The target was the copper chaperone PCu(A)C.

Target sequence: MRWTALLVLMGVALAQPLRLEQGWVRRVPGDVTAAYMVLYNPGDRPVRIVGASSPIASRVEFHQTTRGGHDHHADLSAMRRVAALVVPARGRLEVLPGGYHLMLYGLREKNPRPLQEGQRVAITLRLEGGGSVTFSLPVETR

Starting minibinder sequence: DDEDDDDDVFVFKFSRSNPERAAEALRRRYRRIRREKRRARRRGASRRELRRLDRLEEFVLGFAADTLGGRGVEFEPVPQ

The predicted pose of the binder on its target:
């Protein structure tokens, strides 16, 4: 009857703008660590990520590392803060070691003990336009 | 503020073939930044200078965590 059609429409409204394909928080026994992820955007428009937060950190920043030089003498690494990350329409953004990464600061203030292997960490990404998405990432030594 | 108008870039020259030497070099840079911060505080340095030193410290710790912590080398903040 007429009521069945309304229920179907309500069920479709919960799609997330980004999917987590992999991710982890690096296990480091210090005040600062990095988080990594591969994000998929199934939509037809780019998604801009303009901020991030986590209960385990007092502050989160987006950084990008680039490498120059050659492998047998000396390498130059440049690391800079970036204001936003962009996941292309129908595409992926890799946030992986040696490239883009999230820097998590103030771990000692927020955590009474060092992060443990396998501990689950919530990372919230703030999207341009006001939305957000939260993922649960494991702490891993890699 | 003129410090906020530029991309903050931290550059570090290291040997990729010897990560332990890279970690030690980064620790020496970290200790130098910490000493510079102590001296700056004692002489009453400006808020702008103290923020610059804080940013350098943050980049050093972030570089260590991203580059050196993933190879099983432990990096801990150097005490005062």

All structures and outcomes described here were predicted computationally, and none was checked by experiment.

The first candidate made the replacements R16K, F59V and E76S in the starting design, which began as the parent, meaning the best design so far. Binder Arg16 had formed a salt bridge with target Asp75, and Phe59 had rested against target His63, Met79 and Arg80, while Glu76 had no lasting partner. The result was a poorer predicted binder. Lys16 lacked the salt bridge and the smaller Val59 only grazed target Met79, so either loss may have mattered.

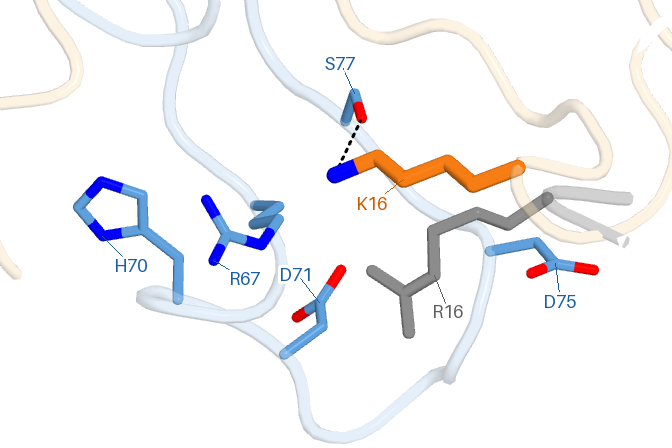
R16K near target Arg67 and Asp75, with the old side chain gray, the new one orange and target residues blue. In every panel, a dashed line is a polar contact in that particular model; the description keeps to bonds found in a majority of the models.

F59E and G62W altered the binder's second helix, where Phe59 lay against target Met79 and Gly62 skimmed target Val32, Met79 and Met103. This candidate was expected to be a far weaker binder, and it had no reliable placement on the target. A charge beside hydrophobic residues, or a bulky ring where glycine had been, could have disrupted the fit.

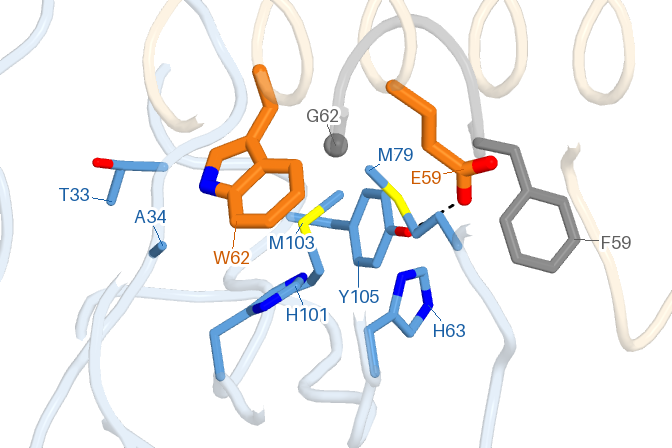
G62W and F59E with target His63, Met79 and Met103.

On the same helix, R55M and E58P replaced two salt-bridging residues: Arg55 had paired with target Glu61, and Glu58 with target Arg59. A much poorer predicted binder resulted, with no dependable bound arrangement. Removing the complementary charges was one plausible cause, and proline's tendency to break helices was another.

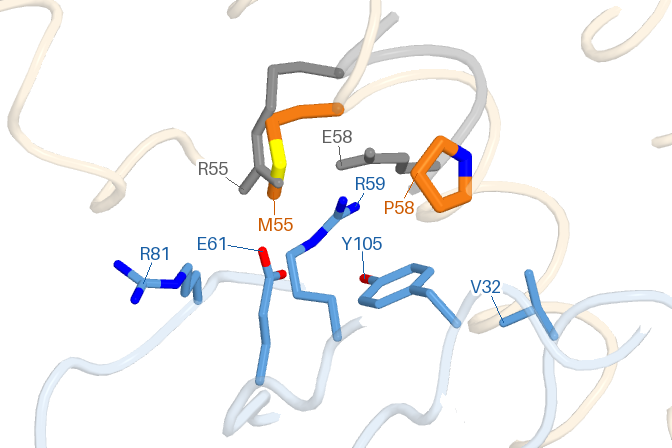
E58P and R55M with target Arg59, Glu61 and Tyr105.

Next came G70Q and F75M. Binder Gly70 had lightly touched target Arg26 and Thr141, whereas Phe75 made no consistent contact. Predicted binding was about the same, and the parent was retained. Gln70 added only a glancing approach to target Arg142 and Met75 stayed unengaged, which probably explained the indifference.

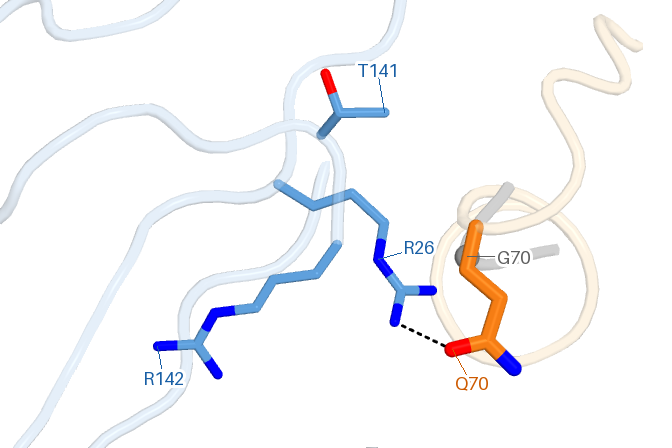
G70Q with target Arg26, Thr141 and Arg142.

F12H, F14L, E74Y and F75M were tried together. The backbones of binder Phe12 and Phe14 had hydrogen-bonded to those of target Ser77 and Asp75, and Glu74 had met target Pro29. The candidate was a far poorer predicted binder and could not be docked with confidence. Backbone bonds require no particular side chain, so the damage may have been indirect, perhaps through poorer support of the binder's first strand.

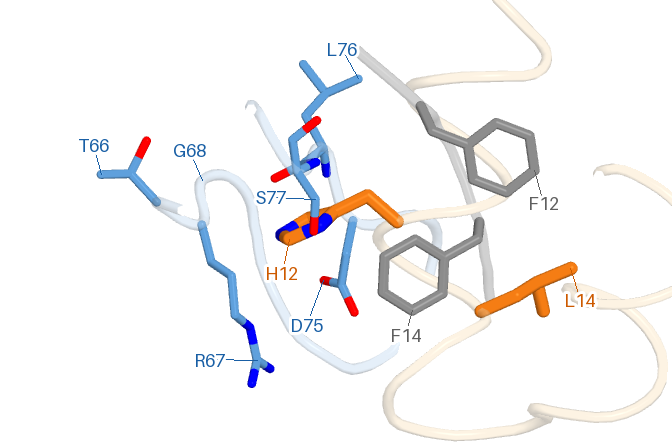
F12H and F14L laid onto the parent's pose, near target Asp75, Leu76 and Ser77.

Another candidate combined V9E, F12S and R55H. Binder Val9 had brushed target Ala78, Met79 and Arg80, Phe12 had paired with target Ser77, and Arg55 had bridged to target Glu61. It was expected to be a much weaker binder, and no trustworthy complex emerged. Serine favors strands less than phenylalanine does, and histidine is mostly uncharged, so either could have contributed.

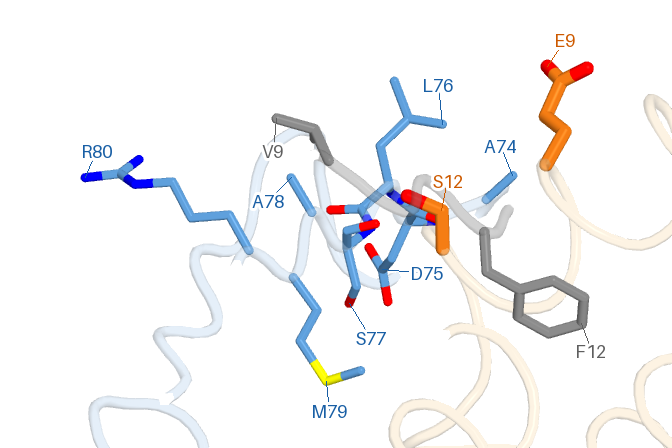
F12S and V9E laid onto the parent's pose, near target Ser77, Ala78 and Arg80.

F12L, K13V, R55M and G70F revisited several positions and added binder Lys13, which had leaned on target Ala74 and Leu76. Predicted binding fell sharply, leaving the binder's position uncertain. Every candidate that replaced binder Phe12 or Arg55 had now fared badly, suggesting that both mattered, although neither was changed alone.

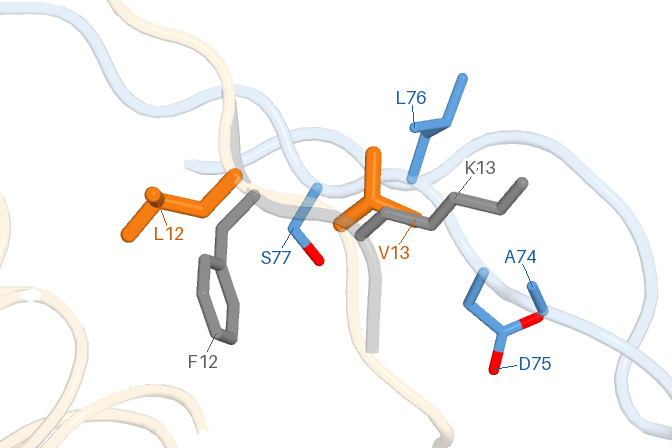
K13V and F12L laid onto the parent's pose, near target Ala74, Leu76 and Ser77.

F59M exchanged the ring lying against target His63, Met79 and Arg80 for a flexible chain, while R71L changed a helix residue with no steady partner. This was a better predicted binder and became the parent. Met59 only grazed target Met79, binder Val11 now met target Leu76, and binder Glu76 took over from Glu74 against target Pro29. These contacts did not readily explain the gain.

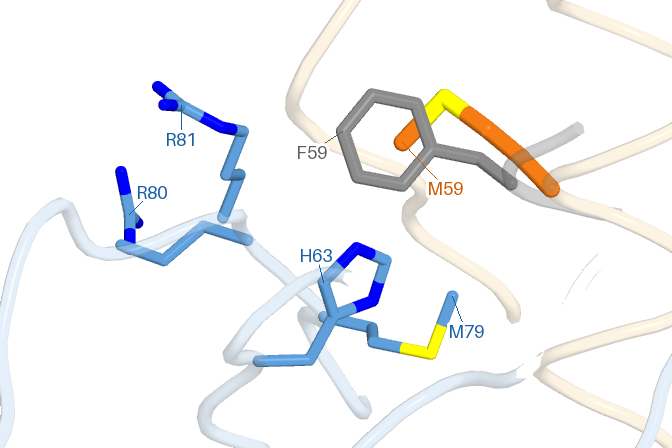
F59M with target His63, Met79 and Arg80.

The new parent received K13R, G62A and D66Q. Lys13 had touched target Leu76, Gly62 had skimmed target Met103, and Asp66 had hydrogen-bonded to target Arg26, Tyr36 and Thr65. Expected binding was essentially unchanged, so the replacements were not kept. Ala62 settled against target Met103 and Tyr105, but Gln66 lacked the Thr65 bond and binder Arg16 lost its bridge to target Asp75. Gains and losses may have cancelled.

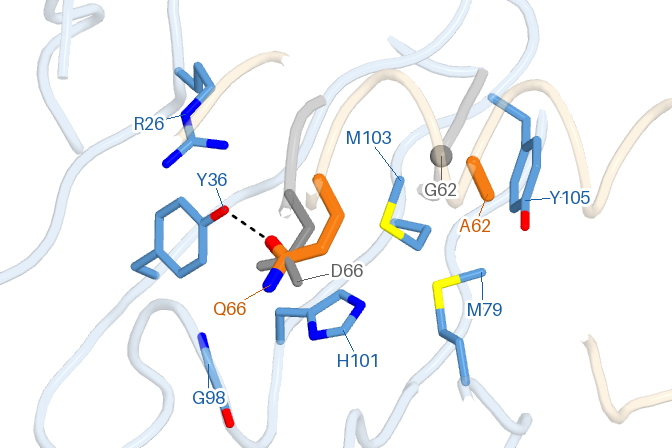
D66Q and G62A with target Arg26, Tyr36, Met103 and Tyr105.

D8T, F10H, L61M and P79S followed. Binder Asp8 and Phe10 had made backbone bonds to target Arg81 and Met79, Leu61 had contacted target Val32, and Pro79 had no regular partner. The candidate was a comparable predicted binder, and the parent stayed. Thr8 lost its backbone bond, but His10 and Met61 preserved their predecessors' contacts, and extra packing elsewhere perhaps compensated.

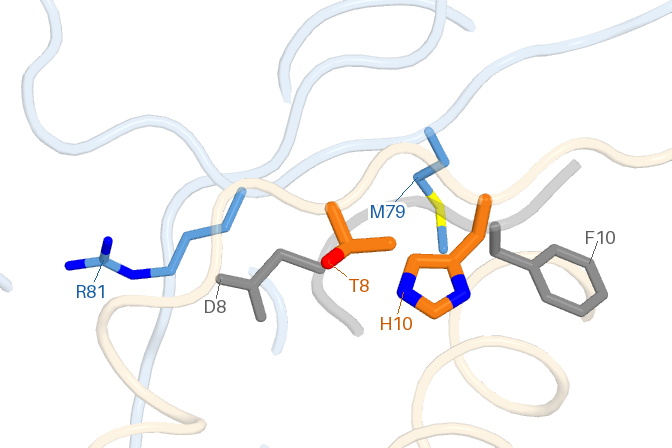
F10H and D8T with target Met79 and Arg81.

F10I, R55Q and L61R changed the binder's partners for target Met79, Glu61 and Val32, respectively. The outcome was a far poorer predicted binder with no convincing bound structure. Glutamine could not supply a salt bridge, and arginine probably suited the hydrophobic Val32 less than leucine or methionine had.

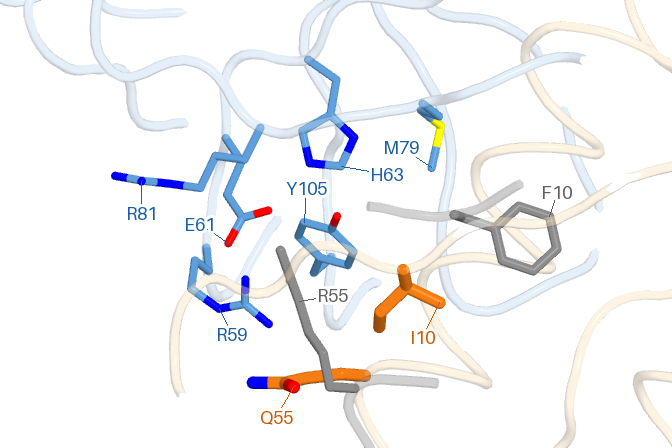
F10I and R55Q laid onto the parent's pose, near target Glu61 and Met79.

In the candidate carrying K13R, F14Y, S17D and T67I, Lys13 had previously touched target Leu76 and Phe14 had bonded to target Asp75, while Ser17 and Thr67 made little or no contact. It was expected to be a weaker binder. Tyr14 kept the backbone bond and Arg13 only brushed Leu76, but Arg13 had also appeared in a neutral candidate, so the cause remained unclear.

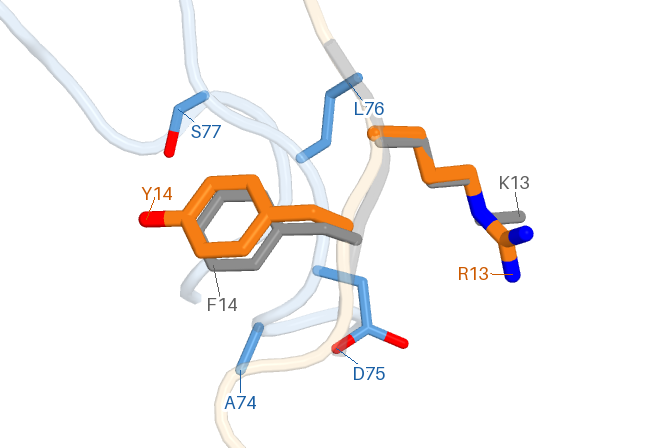
F14Y and K13R with target Asp75 and Leu76.

V9E, F14L, S15D and G70D made the binder more acidic. Val9 had rested on target Arg80 and Phe14 had bonded to target Asp75, while Ser15 and Gly70 had grazed target His73 and Arg26, respectively. A better predicted binder emerged and became the parent. Glu9 and Leu14 kept the old contacts, Asp15 reached target Ala74, and Asp70 met target Pro97. The added packing and a negative charge near Arg80 may both have helped. V9E and F14L had each appeared in much poorer predicted binders, showing how a combination could mask a tolerable replacement.

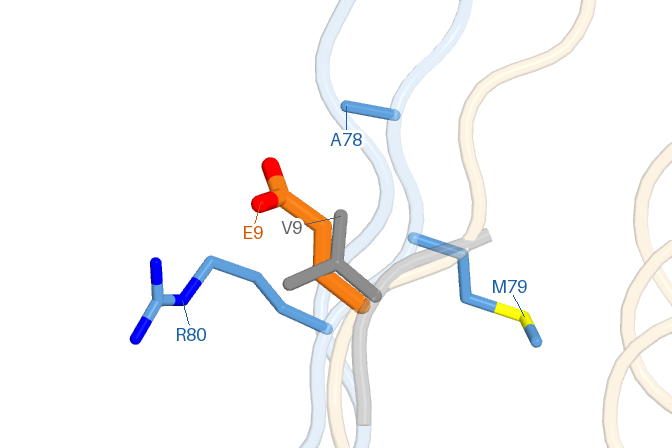
V9E with target Ala78, Met79 and Arg80.

F10R, L14I, F63S and G69D came next. Binder Phe10 and Leu14 had paired with the target backbone, Phe63 had covered target Ser77 and Met79, and Gly69 had skimmed target Arg26. This candidate was expected to be a far weaker binder, and its placement was unresolved. Losing two aromatic rings plausibly stripped hydrophobic support from around Met79.

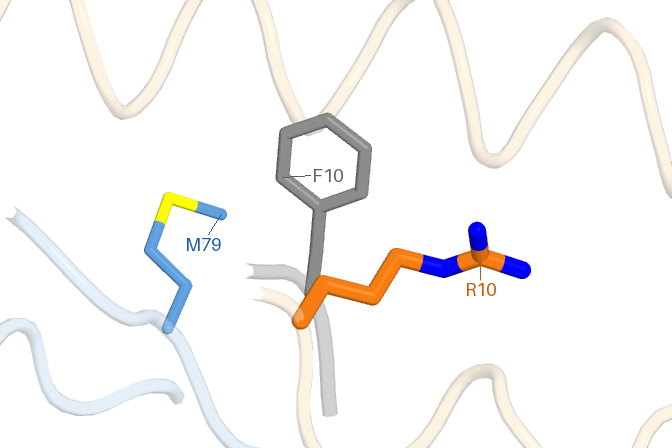
F10R with target Met79.

L14R and M59T replaced a residue bonded to the backbone of target Asp75 and one that now lay against target His63 and Met79. The pair gave a much poorer predicted binder. Arg14 retained the bond but sat near the positive target Arg67, while Thr59 scarcely reached Met79. Charge repulsion and a short, polar side chain at a hydrophobic site were both likely liabilities.

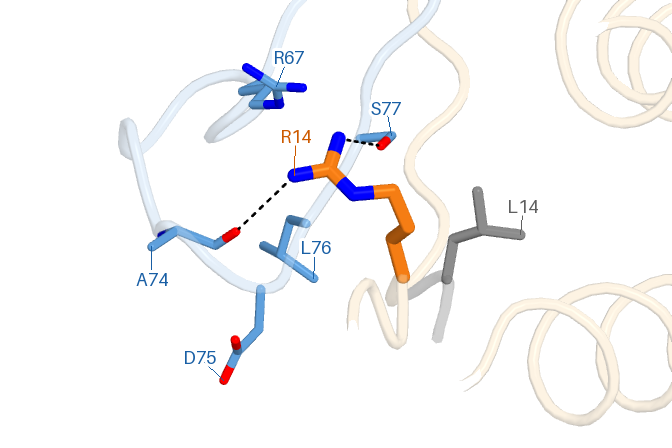
L14R with target Arg67 and Asp75.

D7P, K13P and D66N were then combined. Binder Asp7 had no steady partner, Lys13 had bridged to target Asp71, and Asp66 had hydrogen-bonded to target Arg26, Tyr36, Thr65 and Gly98. Expected to be a stronger binder, this candidate became the parent. Asn66 kept those bonds except the one to Gly98, and Pro13 gave up the bridge. Binder Asp6 gained a salt bridge with target Arg80 and Leu14 met target Ser77, although Met59 lost its packing. The prolines may have stiffened the segment that paired with the target, but no replacement was tested separately.

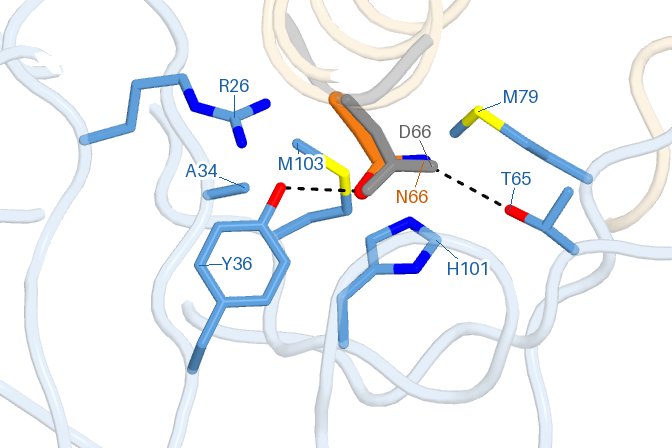
D66N with target Arg26, Tyr36, Thr65 and His101.

F10V, E58S and N66Y changed the binder residues bonded to target Met79, to Arg59, and to Arg26, Tyr36 and Thr65, respectively. The candidate was a poorer predicted binder. Val10 kept its backbone bond, and Tyr66 packed broadly, including against target Ala34 and Met103, but lost asparagine's hydrogen bonds. Ser58 hydrogen-bonded to target Arg59 and Glu61, while the salt bridges to both disappeared. The new contacts apparently did not make up for the polar ones lost.

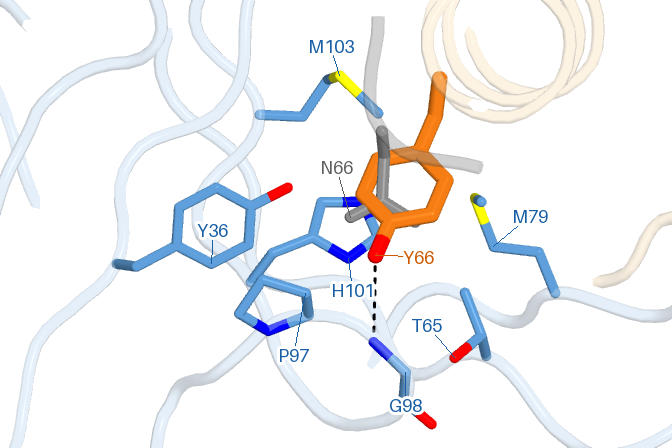
N66Y with target Tyr36, Thr65, His101 and Met103.

N66Q and D70E each lengthened a side chain by one carbon. Asn66 had bonded to target Arg26, Tyr36 and Thr65, and Asp70 had touched target Pro97. A far weaker binder was predicted. Glu70 still met Pro97, but Gln66 lost the bonds to Arg26 and Thr65. Glutamine had kept the Arg26 bond in the earlier neutral candidate, so its cost may have depended on its neighbors, including Glu70.

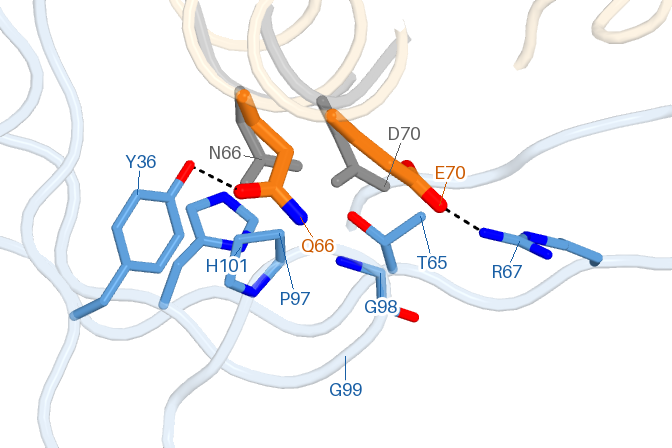
N66Q and D70E with target Tyr36, Thr65 and Pro97.

The best design overall carried D7P, V9E, K13P, F14L, S15D, F59M, D66N, G70D and R71L. It was a far better predicted binder than the starting design, with a confidently modelled interface.

Final sequence: DDEDDDPDEFVFPLDRSNPERAAEALRRRYRRIRREKRRARRRGASRRELRRLDRLEEMVLGFAANTLGDLGVEFEPVPQ

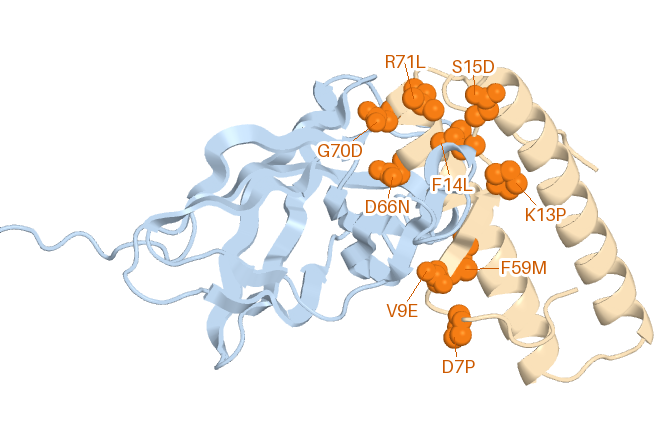
The final complex, with the target pale blue, the binder pale orange and side chains that differ from the start as orange spheres.

The predictions favored a binder whose backbone at positions 8, 10, 12 and 14 paired with target Arg81, Met79, Ser77 and Asp75. That segment did best with phenylalanine retained at 12, leucine at 14, and acidic residues at 6 and 9 facing target Arg80. On the binder's helix, they favored Arg55 and Glu58 opposite target Glu61 and Arg59, a hydrophobic residue at 61 against target Val32, and Phe63 over target Met79, with methionine at 59. Short polar side chains suited the helix's far end: asparagine at 66 for target Arg26, Tyr36 and Thr65, and aspartate at 70 beside target Pro97.

The predictions argued against removing the helix's salt bridges, placing a positive charge at 14 near target Arg67, shortening or charging residue 59, and enlarging Asn66. Because replacements always came in groups, each of these preferences remained an inference.